Scientist: A lysine at the edge of a greasy pocket, with a binder helix folded against it, stands out in this site. The target is an SCP2 domain-containing protein from Rhodotorula, and the binder is an 84-residue minibinder.

Target: MSIAVSEIPSTKLFDLIKEGLEGMSDKEKKDNIKKVNGIFEMNVKSGSNEATYTIDLKKEGKVYKGSAKPKADVTISLQDDVFQQLADGKINGQKAFMSGKLKVRGNIMLATKLDTVLKGAQKKANL

Starting binder: SEEEEEEEEEELEELKKFFPLFDELDALKKRLKKNPSAKNREEFMKKLDEIADKAPGASPRVKIPSLIFLLFYIIFYIIFNKLN

Colleague: That is target Lys35, which binder helix 2 covers. Helix 3 fills the pocket, and helix 1 runs alongside. Every structure and binding outcome here comes from a model, not a measurement.

Scientist: What is your verdict on the binder edits F69D+I75M?

Colleague: Unfavourable; predicted binding falls. Phe69 lies against target Gly93, Gln94 and Phe97. Asp69 hydrogen-bonds to the backbone there but loses Phe97, while Met75 keeps isoleucine's contacts and adds target Phe83. The lost aromatic packing may be the cost, though the edits aren't separated.

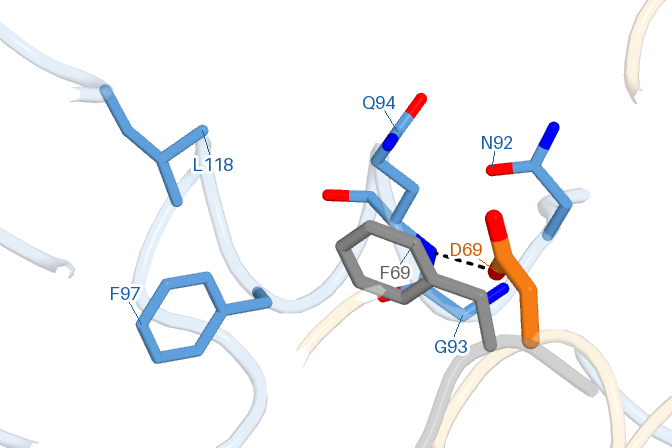
F69D near target Gly93, Gln94 and Phe97, with the old side chain gray, the new one orange and target residues blue. These views use one predicted model apiece and draw its polar contacts as dashes; the discussion ignores those that don't recur across predictions.

Scientist: Does Y73K tighten or loosen the modelled complex?

Colleague: It loosens it greatly, leaving no reliable placement for the binder. Tyr73 hydrogen-bonds to target Gln94, and a flexible, charged lysine probably cannot replace that rigid ring and its hydroxyl.

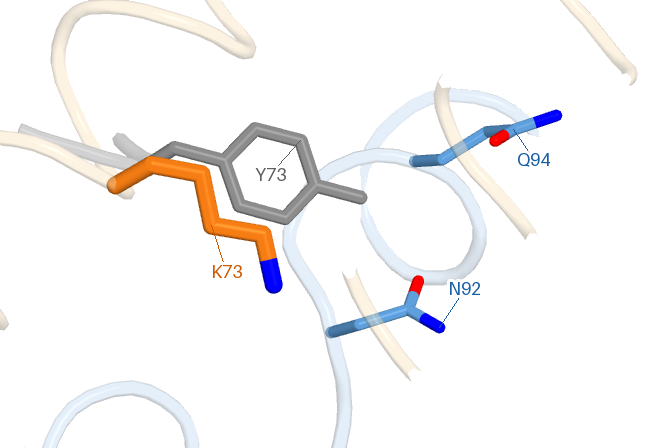
Y73K beside target Asn92 and Gln94.

Scientist: Would you keep or drop I78A+I79V?

Colleague: Drop it; predicted binding suffers badly. Ile78 covers target Ile17, Gly20, Leu21 and Met24, and Ile79 covers Leu13, Leu16 and Ile17. Ala78 makes no lasting contact and Val79 retains only Leu16, so the smaller pair likely underfills this hydrophobic wall.

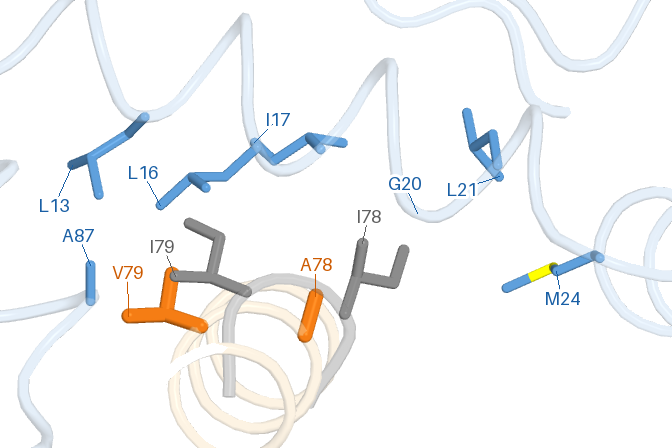
I78A+I79V facing target Leu13, Leu16, Ile17, Leu21 and Met24.

Scientist: Is F72Q+I78M an improvement?

Colleague: No, a large predicted regression, with no dependable pose. Phe72 sits deep among target Met42, Ile76, Phe83, Leu86 and Leu102. Burying a polar glutamine there is probably costly, but Met78 could contribute too.

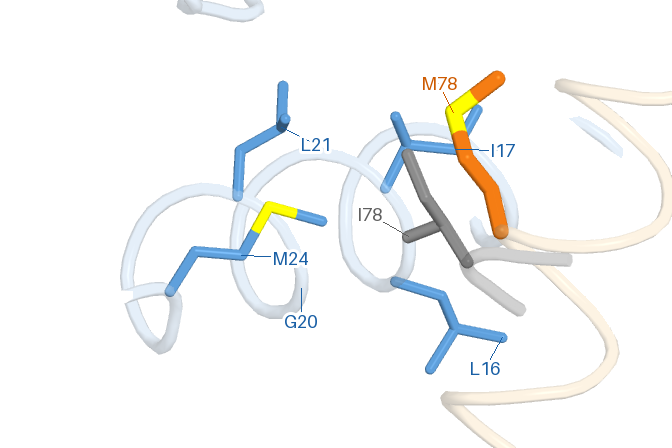
I78M laid onto the earlier pose, near target Ile17, Leu21 and Met24.

Scientist: Should I expect L48A+R61E to boost binding?

Colleague: No, expect a decline. Glu61 turns a like-charge encounter with target Lys113 into a salt bridge, but Ala48 only grazes Lys35, where leucine packs. Binder Tyr73 also loses its hydrogen bond. Those losses may outweigh the new charge pair.

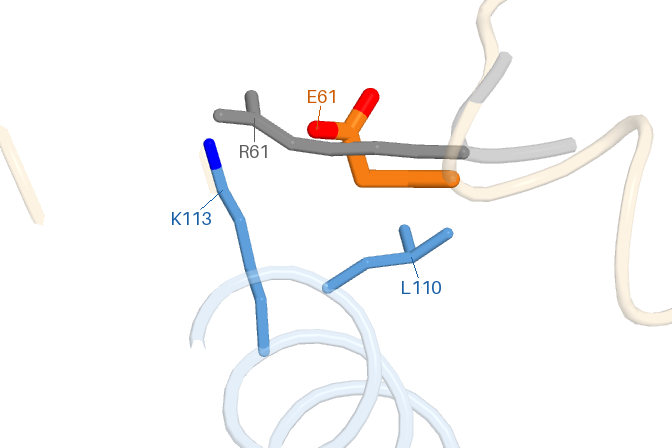
R61E beside target Leu110 and Lys113.

Scientist: How do you judge L67F+F76V?

Colleague: Very unfavourable; predicted binding drops and the pose becomes uncertain. Leu67 rests on target Val36, and Phe76 on Asp88 and Gly89. Phenylalanine may crowd the first spot, or valine may leave the second uncovered.

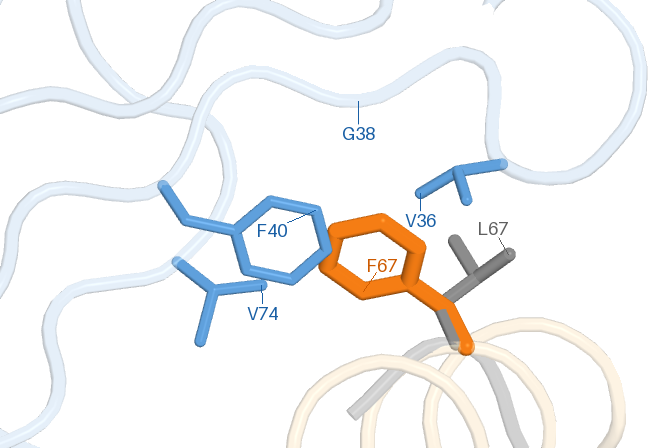
L67F laid onto the earlier pose, near target Val36 and Phe40.

Scientist: Is the modelled complex tighter or looser with I68E+F76H?

Colleague: Far looser, without a trustworthy pose. Ile68 nestles against target Val74, Ile76 and Val104, where a carboxylate would presumably be stripped of water with no charged partner. His76 also makes the ring over Asp88 and Gly89 smaller and more polar, so the blame is unclear.

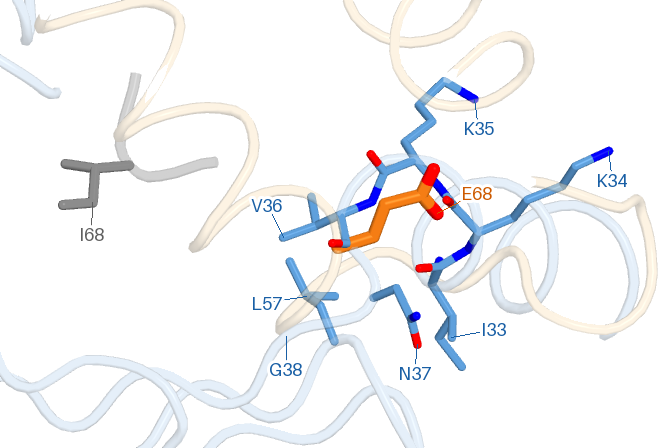
I68E laid onto the earlier pose, with target Lys35, Val36 and Leu57.

Scientist: Keep or drop P65I?

Colleague: Keep it; predicted binding improves, making this the running best. Pro65 touches target Leu114, whereas Ile65 packs against Phe97. Isoleucine offers more hydrophobic surface and restores a backbone NH within helix 3, and either could explain the gain.

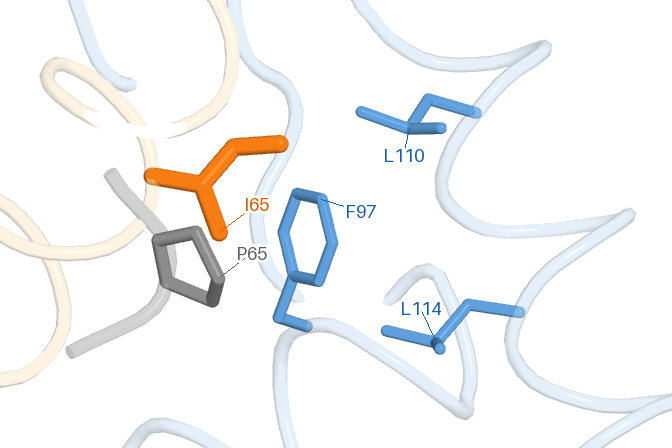
P65I near target Phe97, Leu110 and Leu114.

Scientist: Does K33T+I78M improve on that?

Colleague: No, the prediction is much worse. Lys33 hydrogen-bonds to the backbone of target Asp88, which the shorter threonine seemingly cannot reach. Met78 keeps target Leu21 and Met24 but trades Ile17 and Gly20 for Leu57. Both designs with Met78 fare badly, though each carries another edit.

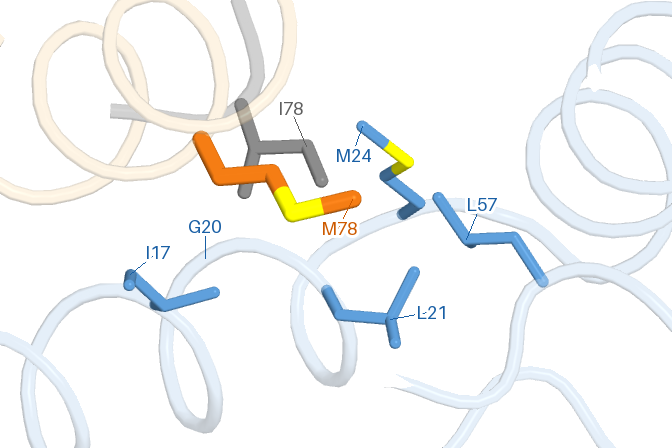
I78M among target Ile17, Gly20, Leu21, Met24 and Leu57.

Scientist: Is a boost likely from K16A+I74L?

Colleague: Yes, a boost is predicted, and both edits join the running best. Lys16 has no stable contact by now, while Ala16 brushes target Val117 and Leu118. Leu74 meets target Asn32, where Ile74 meets Lys35 and Val36. Binder Asp26 and Lys29 also gain hydrogen bonds, to target Asn92 and Gly89. The binder may seat better overall, but neither edit can be credited alone.

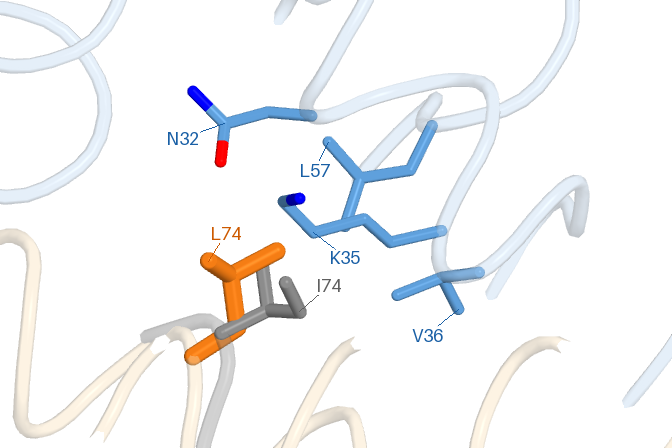
I74L near target Asn32, Lys35, Val36 and Leu57.

Scientist: Your verdict on D49E?

Colleague: Neutral; predicted binding is about flat, so Asp49 stays. Both acids form a salt bridge with target Lys35, and glutamate adds some packing. The charge seems to matter more than the length.

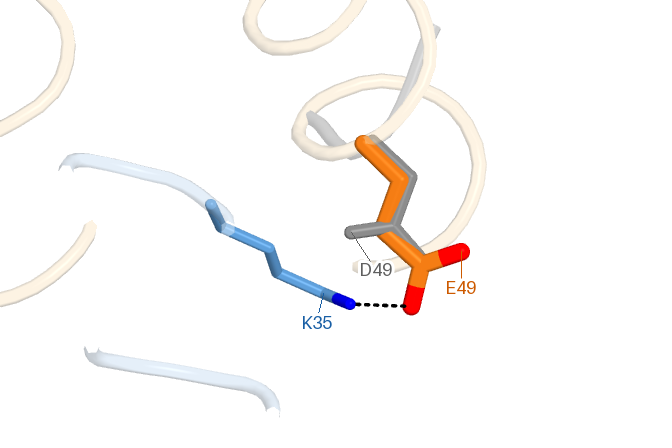
D49E beside target Lys35.

Scientist: Does L12W+F72Y tighten or loosen things?

Colleague: It loosens the modelled complex considerably, and the binder shifts. Leu12 fits against target Leu110, Lys113, Leu114 and Val117, while Trp12 lands on Ala121 and Lys124. Tyr72 keeps only Leu86 of phenylalanine's pocket and meets Asn92 and Gly93 instead. Its hydroxyl may be unwelcome in the pocket, or tryptophan's bulk may displace the binder.

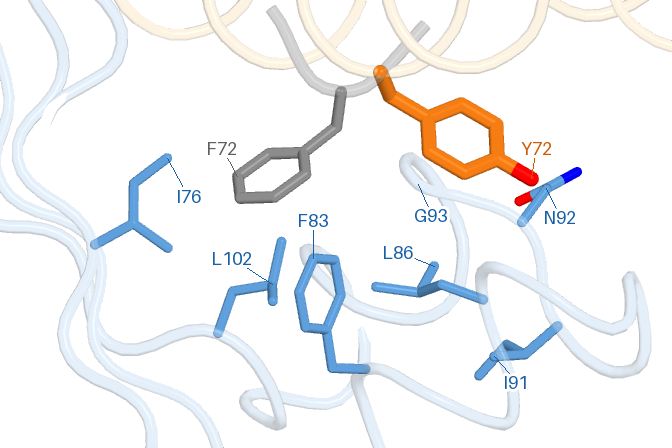
F72Y with target Ile76, Phe83, Leu86, Asn92, Gly93 and Leu102.

Scientist: Would you keep I64K+L67A?

Colleague: Yes; predicted binding improves, and this becomes the running best. Like isoleucine, Lys64 packs on target Val74, but it also hydrogen-bonds to the backbone of Arg105. Ala67 only skims target Val36 and Phe40, giving up leucine's firmer contact with Val36. The new bond or the extra room could be responsible.

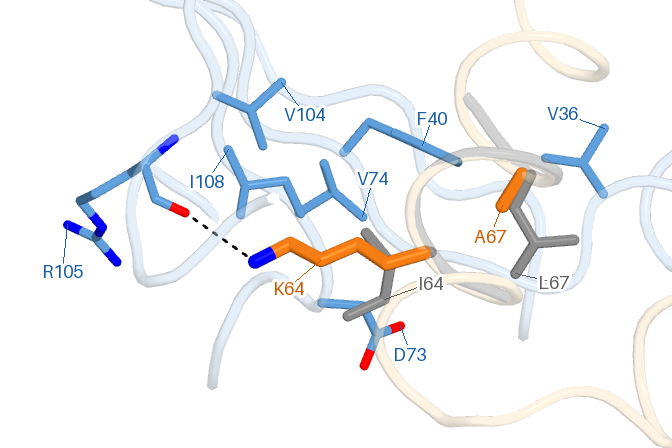
I64K+L67A near target Val36, Phe40, Val74 and Arg105.

Scientist: Does E14Q+L48M count as an improvement?

Colleague: No; predicted binding is much the same, and neither edit is carried forward. Neither Glu14 nor Gln14 holds a target contact, and Met48 lies on target Lys35 as leucine does. Either hydrophobic chain apparently covers the lysine's carbon stem.

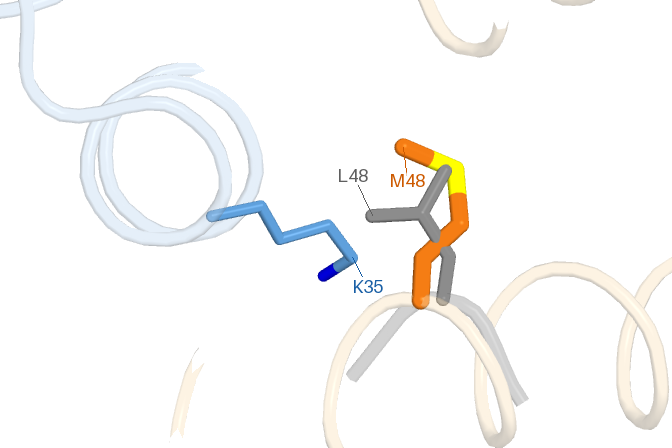
L48M against target Lys35.

Scientist: Should I expect more binding from K82I?

Colleague: No, expect a steep decline, with no convincing pose. Lys82 runs along target Leu16, Glu19 and Gly20 and forms a salt bridge with Glu19. Isoleucine is shorter and uncharged, so the loss of that bridge is the likely cause.

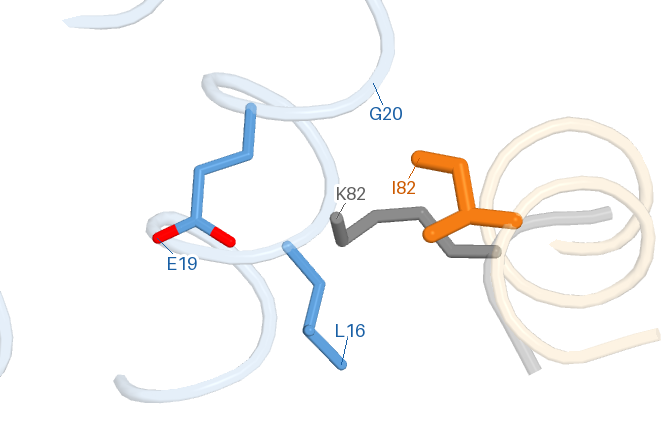
K82I laid onto the earlier pose, near target Leu16, Glu19 and Gly20.

Scientist: And your verdict on F69L+K82I?

Colleague: Strongly unfavourable for predicted binding, and the pose is again unresolved. Leu69 removes the ring that lies against target Phe97, but K82I does this much damage alone, so we learn little about leucine.

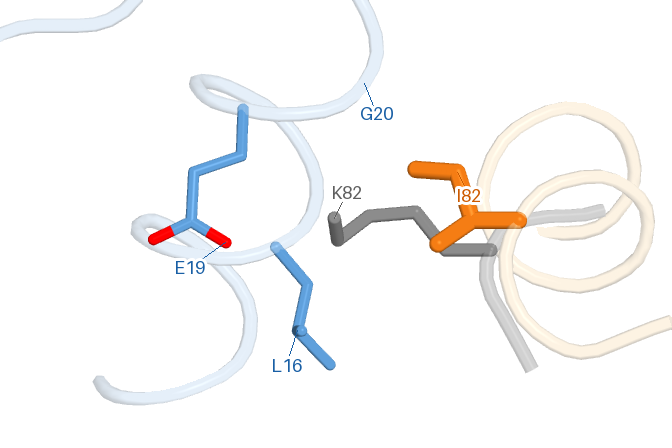
K82I from F69L+K82I, laid onto the earlier pose beside target Leu16, Glu19 and Gly20.

Scientist: Does E11I+F22E tighten or loosen the model's complex?

Colleague: It loosens it greatly, and the pose moves. Glu11 touches target Met109, whereas Ile11 meets Val117. Phe22 merely grazes target Gln94, and Glu22 grazes Asn92 and Gln94. Binder Leu12 and Leu15 both lose target Leu114, suggesting that helix 1 slips, though the edited residues' light contacts don't explain why.

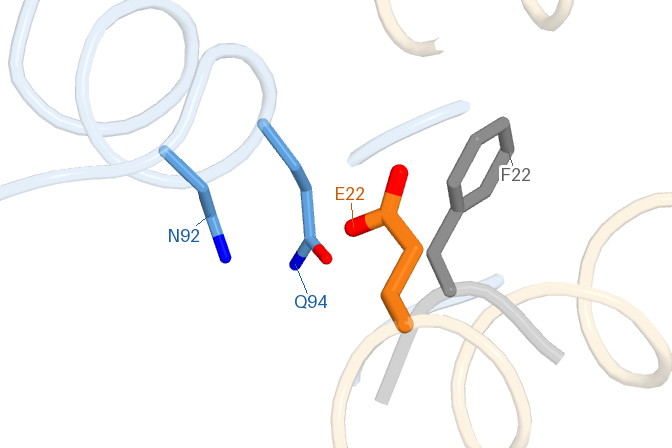
F22E near target Asn92 and Gln94.

Scientist: Which design is best overall?

Colleague: The one carrying K16A+I64K+P65I+L67A+I74L. It is predicted to bind far better than the start, with a confidently modelled interface.

Final binder: SEEEEEEEEEELEELAKFFPLFDELDALKKRLKKNPSAKNREEFMKKLDEIADKAPGASPRVKKISAIFLLFYLIFYIIFNKLN

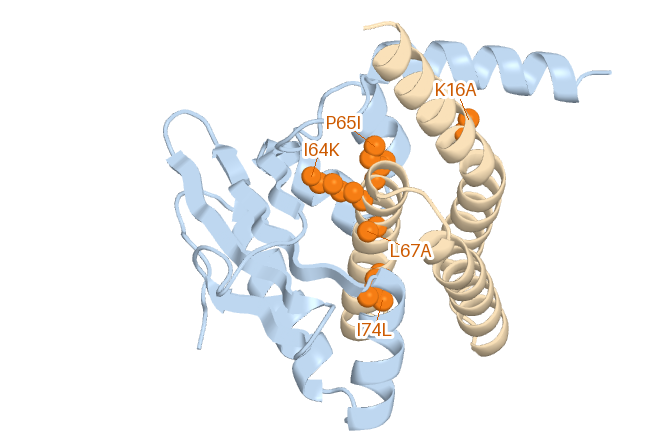
The final complex, with the target pale blue, the binder pale orange and side chains that differ from the start as orange spheres.

Scientist: So what does this target want from a binder?

Colleague: The predictions favor a hydrophobic helix 3, with binder Phe72 deep in the pocket, Ile68 against the target's strands, Ile78 and Ile79 along its helical wall, and Ile65 and Phe69 on its Phe97. Leu12 in helix 1 adds packing on target Leu114. Small alanines at binder positions 16 and 67 and leucine at 74 are compatible, though each comes with another edit.

Around the rim, they favor binder Lys82 paired with target Glu19, Tyr73 bonded to Gln94, and Lys33 and Lys64 reaching the target's backbone. Target Lys35 suits an acid at binder position 49 and leucine or methionine at 48. The predictions argue against isoleucine at 82 and lysine at 73 and, less directly because the edits are paired, against polar groups at 68, 69 or 72, shrinking 78 and 79, and replacing Phe76.